Q: The target is the FZ domain of human Frizzled-3: HSLFSCEPITLRMCQDLPYNTTFMPNLLNHYDQQTAALAMEPFHPMVNLDCSRDFRPFLCALYAPICMEYGRVTLPCRRLCQRAYSECSKLMEMFGVPWPEDMECSRFPDCDEP
The starting antibody Fv is: VH: QVQLVQSGAEVKKPGASVKVSCKASGYTFTDHDIHWVRQAPGQGLEWMGYITPEFGHTKYAQNFQDRVTMTRDTSISTAYMELSRLRSDDTAVYYCARFRSDDGSRSFAYWGQGTTVTVSS VL: DIVMSQSPSSLSASVGDRVTITCKSSQSVFLQLNGKNELAWYQQKPGKSPKLLIYWADNLESGVPDRFSGSGSGTDFTLTISSLQPEDFATYYCQQSKRRFTFGQGTKLEIK

Structure prediction before any mutation:
């Protein structure tokens, strides 16, 4: 389906967010939440060990993006990504999980406010 | 305005190392990555890697992974690129560069003047 | 690795001519994340640093004359100079930023 429609978030990692609906395909081109969940599995240790408060919100902004009326797409901001990277990158290396190139922080816009 | 000023030309022997500096001004040094790009005489541009000045994180192109070290000194807003075990085909102009803006575009709008490194016997 | 191929390798043109330079990538440089083609164009004169002309395939960088324009998507891209000026004789490079950073081999534009 090429149509953009909101659906309830079923991704277990993304249940306790300020929003509860998402859309597919997501920002990483996963066509359903089951596919997105499989792609998210390598990140579970970082989320469970809570290396950064920003890691789960950052991941969910990409894997289960907020579904807004009028089809607006919201990217995570650069500083959110940078904090997540800085605080979790060593743990990711220990688990053999590389930081994906699609998640390079330079791809994201500035945060609006401090 | 944004300015990247590099150290002067170097002449080196094969097997030596070279360390090129890139001093940034006109912006908050820790807000933007510094990339390094080289250009051999009469040839195109080759990306070498980058450093994130706030955290010191680096990523290197595969061809340079075992010979390049990128560092920085935030107290003087300066990035460094060191290339070891030099060969004659490392003769090139070495540039530091920074992305254009805050909008997520990954295009190099700001370049240093270049540092010529000559490797000869 | 995304390989960038430019054509022609060189060309000669006169002031006032319309010039086109093409760039072809071995894989799509379109990024779903931001909806942009991760493609830039640079101008370089002898002894000088590269100068950014176009970013995201068709966005003109600030301070660049509007005779320069970019177009294309996916794998095929074009830089156009609508009316060539004496200061436009230089080497032009395309560059992808979807997977790391790769530059085309360059197109040398000479005056005739």
Where do they meet?

A: The site combines helical target residues, including Gln82, Tyr85, Ser86, Ser106 and Arg107, with loop residues such as Asn29, Leu75, Glu101 and Glu104. Every structure and effect on binding here comes from computation, not experiment. HC and LC mark the antibody's heavy and light chains, each numbered sequentially.

Q: HC Tyr50 hydrogen-bonds to target Glu104, while LC Leu31 and Arg99 rest against target Arg107 and Glu101, respectively. Would histidine in place of Tyr50, glutamate in place of Leu31 and asparagine in place of Arg99 make the binder better?

A: Probably not; it looks worse. LC Glu31 forms a salt bridge with target Arg107, but HC His50 only grazes target Glu104, and LC Asn99 has no steady partner. The pose shifts, and HC Asp102 leaves target Asp110. These losses may outweigh the gains.

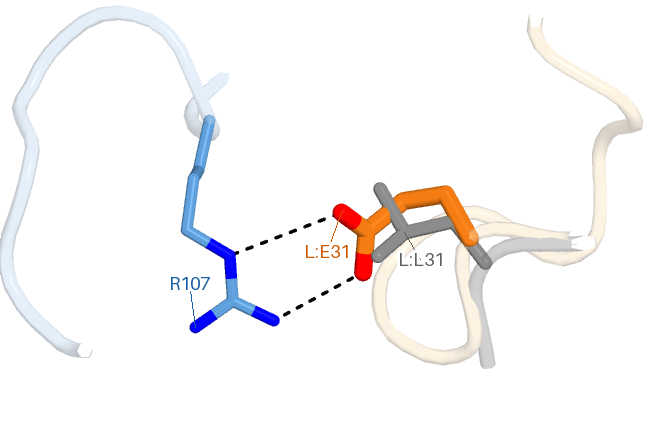
Glutamate (orange) in place of LC Leu31 (gray) near target Arg107 (blue), with the old binder overlaid on the new pose. These views use one predicted model apiece and draw its polar contacts as dashes; the discussion ignores those that don't recur across predictions.

Q: Back on the starting design, HC Phe55 lies against target Gln82 and Ser86, and LC Gln32 against target Asn29. Which way does affinity move with histidine in place of Phe55, tyrosine in place of Gln32 and lysine in place of HC Tyr50, the partner of target Glu104?

A: Upward, by prediction, so this mutant becomes the running best. HC Lys50 makes a salt bridge with target Glu104, HC His55 keeps target Ser86, and LC Tyr32 keeps target Asn29. HC His57 gains a hydrogen bond to target Tyr85. The added polar pairing may help, but no mutation is isolated.

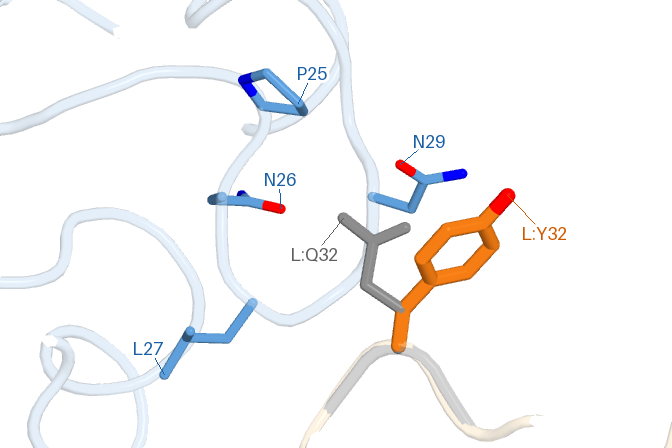
Tyrosine in place of LC Gln32, with target Pro25, Asn26, Leu27 and Asn29.

Q: LC Tyr32 touches target Asn29, and LC Arg100 has a backbone hydrogen bond with target Glu101. Were the binder to carry valine in place of Tyr32 and lysine in place of Arg100, how would it fare?

A: Likely on par with the running best, which stays. Both contacts survive, although LC Leu31 loses target Arg107. Neither contact seems to require the larger side chain.

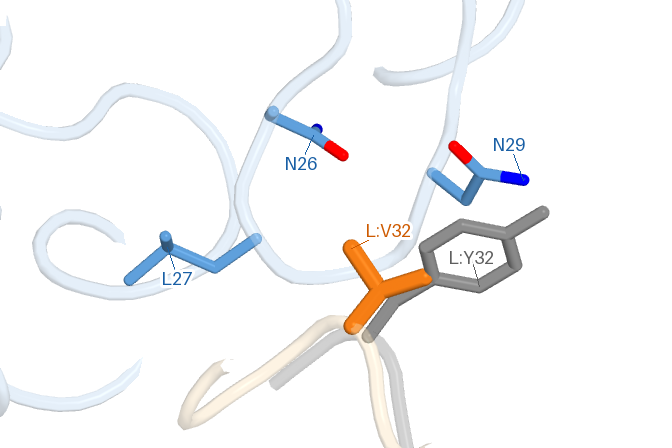
Valine in place of LC Tyr32, with target Asn26, Leu27 and Asn29.

Q: HC His55 meets target Ser86, and HC His57 both packs against and hydrogen-bonds to target Tyr85. Is the mutant with tyrosine in place of His55 and asparagine in place of His57 a stronger binder?

A: No, it is predicted to be weaker. HC Tyr55 spreads across target Gln82, Arg83 and Ser86, but HC Asn57 touches target Tyr85 without the hydrogen bond. HC Lys50 also loses its salt bridge, and these polar losses may explain the drop.

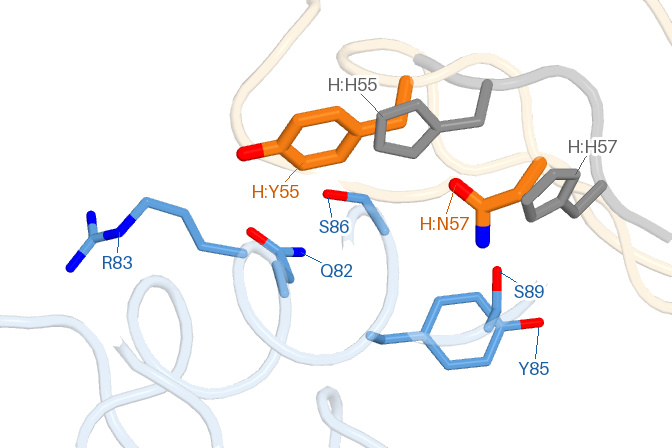
Tyrosine in place of HC His55 and asparagine in place of HC His57, with target Gln82, Arg83, Tyr85 and Ser86.

Q: HC Asp102 pairs with target Arg78 but also contacts the like-charged target Asp110. Would threonine in its place improve the binder, along with tyrosine in place of HC Lys50 and valine in place of HC His57, which hold target Glu104 and Tyr85?

A: Probably not; it looks unchanged, and none carries forward. HC Tyr50 and Thr102 hydrogen-bond to target Glu104 and Asp110, respectively, and HC Val57 leans on target Tyr85. Relief from charge repulsion may offset the lost pairings.

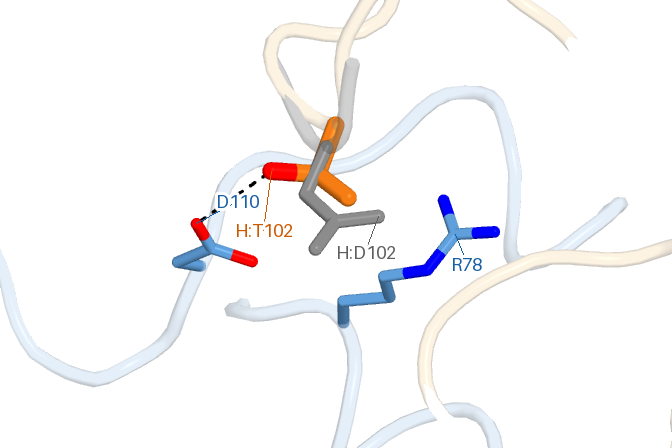
Threonine in place of HC Asp102, with target Arg78 and Asp110.

Q: HC Gly104 only brushes target Arg78, Ser106, Arg107 and Phe108, and LC Asn34 just reaches target Leu75. Where does affinity go with threonine in place of Gly104 and tryptophan in place of Asn34?

A: Sharply downward in the prediction. No reliable pose emerges, so contacts cannot explain it. Added bulk at either position might crowd the interface.

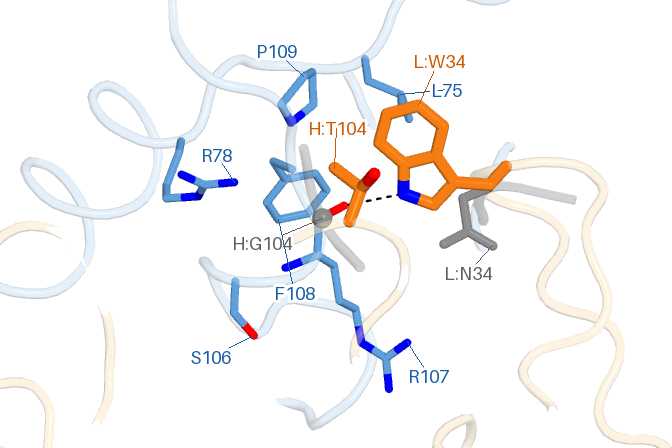
Threonine in place of HC Gly104 and tryptophan in place of LC Asn34, with target Leu75, Arg78 and Ser106 through Pro109.

Q: The running best still uses HC Lys50 and His57 to hold target Glu104 and Tyr85. How would it fare with tyrosine in place of Lys50 and threonine in place of His57?

A: Likely better, and this becomes the running best. HC Tyr50 hydrogen-bonds to target Glu104, and HC Thr57 sits against target Tyr85 and Ser86. HC Thr52 and His55 reach target Gln82, while HC Asp31 pairs with target Arg79. The small threonine may let this loop settle more closely on the helix, though it does not change alone.

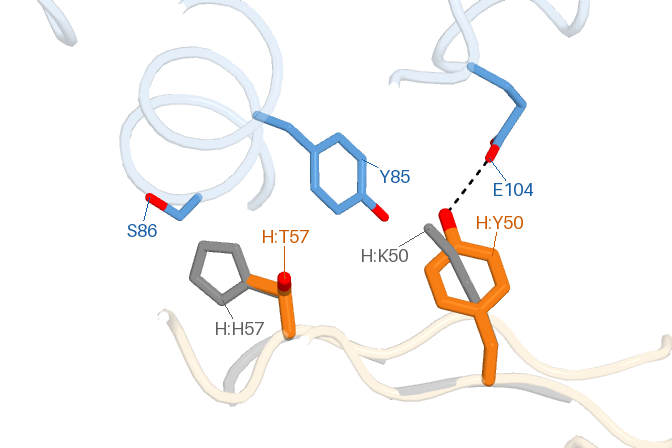
Threonine in place of HC His57 and tyrosine in place of HC Lys50, with target Tyr85, Ser86 and Glu104 and the old binder overlaid on the new pose.

Q: HC His55 now covers target Gln82, Arg83 and Ser86, LC Tyr32 covers target Leu27 through Asn29, and LC Arg100 has a salt bridge with target Glu101. Is binding stronger with tyrosine in place of His55, valine in place of Tyr32 and lysine in place of Arg100?

A: No, modelled binding is about the same, so the running best stands. HC Tyr55 covers the same patch, LC Val32 keeps only target Asn29, and LC Lys100 retains the backbone bond without the salt bridge. Gains elsewhere, including a backbone bond between HC Thr58 and target Tyr85, may compensate.

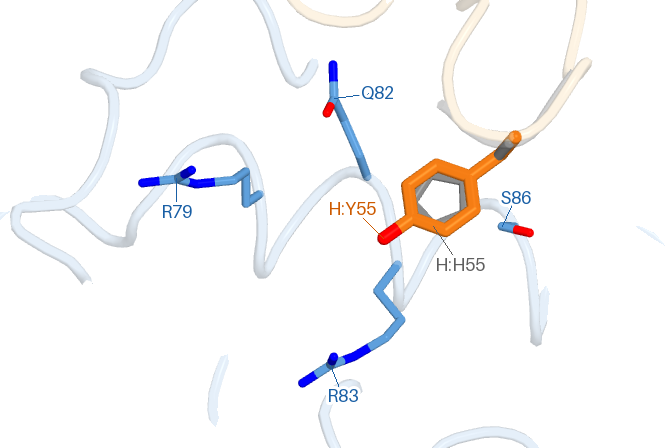
Tyrosine in place of HC His55, with target Arg79, Gln82, Arg83 and Ser86.

Q: LC Leu33 nestles among target Leu27, Leu75, Arg107 and Phe108, and LC Lys98 has a backbone hydrogen bond with target Arg107. Would phenylalanine in place of Leu33 and isoleucine in place of Lys98 help?

A: Probably not; the mutant looks equivalent and is not kept. Both new residues preserve those contacts. The largely hydrophobic patch seems to accept either side chain, and a backbone bond need not depend on lysine's charge.

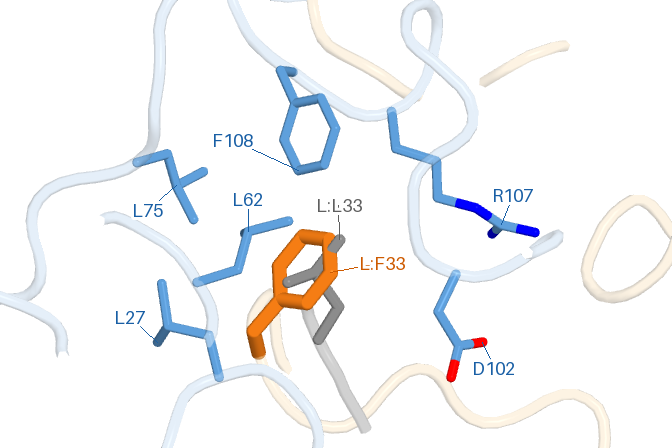
Phenylalanine in place of LC Leu33, with target Leu27, Leu75, Arg107 and Phe108.

Q: HC Lys59 and Asp102 form salt bridges with target Glu104 and Arg78, and HC Arg106 hydrogen-bonds to target Ser106. Which way does affinity move with tyrosine in place of Lys59 and tryptophan in place of both Asp102 and Arg106?

A: Steeply downward, as computed, with no trustworthy pose. Trading charged partners for bulky rings plausibly spoils both pairing and fit, but the effects cannot be separated.

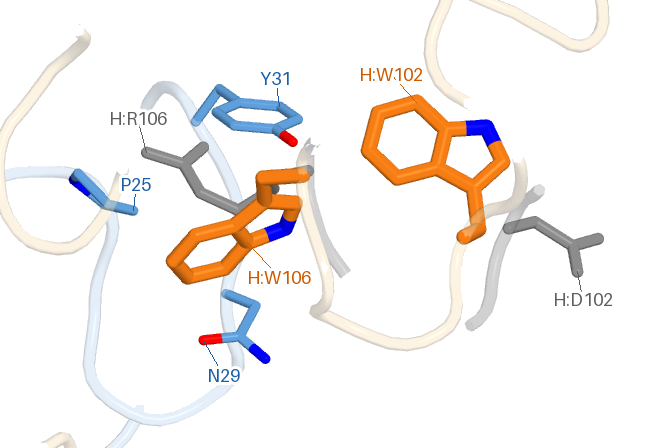
Tryptophan in place of HC Arg106 and Asp102, with target Pro25, Asn29 and Tyr31 and the old binder overlaid on the new pose.

Q: HC Gly104 skims target Ser106 and Arg107, and LC Arg99 scarcely meets target Glu101. Were the binder to carry proline in place of Gly104 and lysine in place of Arg99, how would it compare?

A: Likely slightly better, and both mutations join the running best. HC Pro104 presses against target Arg107, LC Lys99 makes only glancing contact, and HC His55 gains a hydrogen bond to target Ser86. Proline may add packing while stiffening the loop, though its share is uncertain.

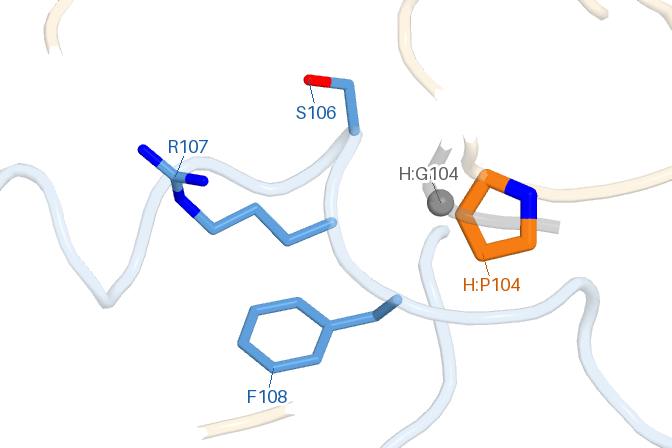
Proline in place of HC Gly104, with target Ser106, Arg107 and Phe108.

Q: HC Arg106 touches target Ser106 and Arg107 and, like LC Arg100, pairs with target Glu101. Is the mutant with phenylalanine in place of Arg106 and lysine in place of Arg100 stronger?

A: No, it is expected to be far weaker, and its pose is unreliable. LC Lys100 appears in earlier mutants without overall harm, so suspicion falls on HC Phe106, which cannot supply arginine's charge or hydrogen bonds.

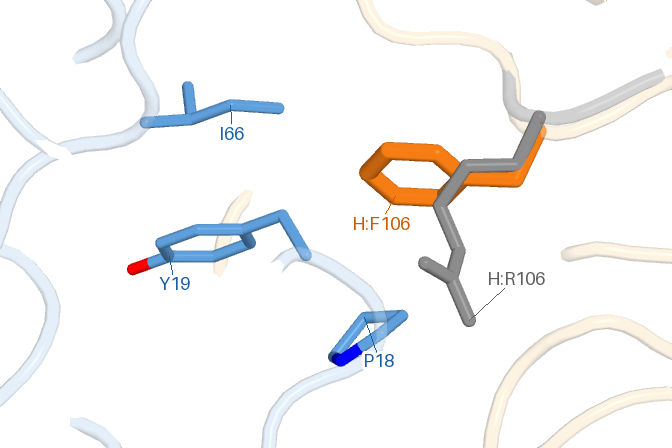
Phenylalanine in place of HC Arg106, with target Pro18, Tyr19 and Ile66 and the old binder overlaid on the new pose.

Q: HC Asp31 pairs with target Arg79, and HC Thr52 touches target Gln82. Would threonine in place of Asp31 and lysine in place of Thr52 make the binder better?

A: Probably not; it looks worse. HC Lys52 reaches target Tyr85 and Glu104, but HC Thr31 has no steady contact, and HC His55 and Thr57 lose some packing. The long lysine may unsettle the loop despite its new salt bridge.

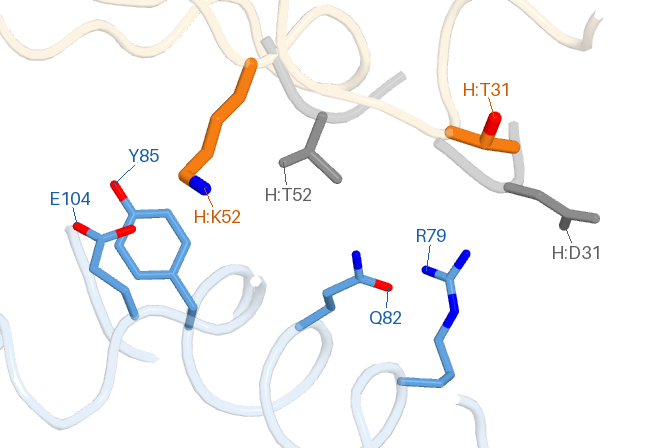
Lysine in place of HC Thr52 and threonine in place of HC Asp31, with target Arg79, Gln82, Tyr85 and Glu104.

Q: HC His55 covers target Gln82, Arg83 and Ser86, LC Tyr32 spans target Leu27 through Asn29, and LC Asn34 has no steady partner. Where does affinity go with phenylalanine in place of His55, valine in place of Tyr32 and serine in place of Asn34?

A: Predicted affinity stays about level. HC Phe55 adds packing on target Arg79 but cannot keep the hydrogen bond to target Ser86. LC Val32 touches only target Asn29, and LC Ser34 stays unengaged. Gains and losses may cancel.

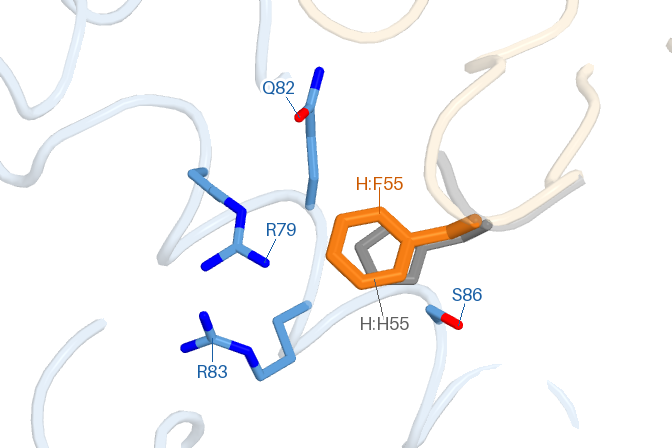
Phenylalanine in place of HC His55, with target Arg79, Gln82, Arg83 and Ser86.

Q: Which design ranks highest overall?

A: The one carrying HC His55, Thr57 and Pro104 with LC Tyr32 and Lys99, which is predicted to bind far better than the start. Its sequence is: VH: QVQLVQSGAEVKKPGASVKVSCKASGYTFTDHDIHWVRQAPGQGLEWMGYITPEHGTTKYAQNFQDRVTMTRDTSISTAYMELSRLRSDDTAVYYCARFRSDDPSRSFAYWGQGTTVTVSS VL: DIVMSQSPSSLSASVGDRVTITCKSSQSVFLYLNGKNELAWYQQKPGKSPKLLIYWADNLESGVPDRFSGSGSGTDFTLTISSLQPEDFATYYCQQSKKRFTFGQGTKLEIK

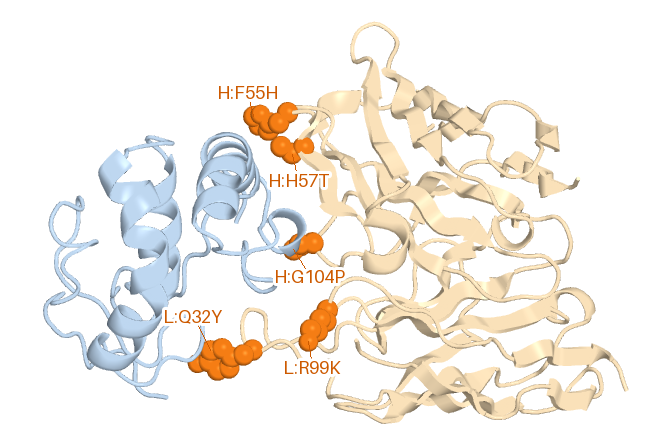
The final complex, with the target pale blue, the binder pale orange and side chains that differ from the start as orange spheres.

Q: What does this target want from a binder?

A: The predictions favor positive or hydrogen-bonding partners for its glutamates: HC Tyr50 and Lys59 at target Glu104, and HC Arg106 with a basic LC residue 100 at target Glu101. Along the helix from target Arg79 to Ser86, they favor an acidic HC Asp31, a ring at HC 55 and compact threonines at HC 52 and 57. Around target Arg107, they favor nonpolar packing from LC Leu31, leucine or phenylalanine at LC 33, and perhaps HC Pro104. LC 32 tolerates tyrosine or valine.

They disfavor aromatics at HC 106, HC Thr104 combined with LC Trp34, and new salt bridges that come at the expense of existing contacts. Because the mutations come in groups, each preference at a single position remains an inference.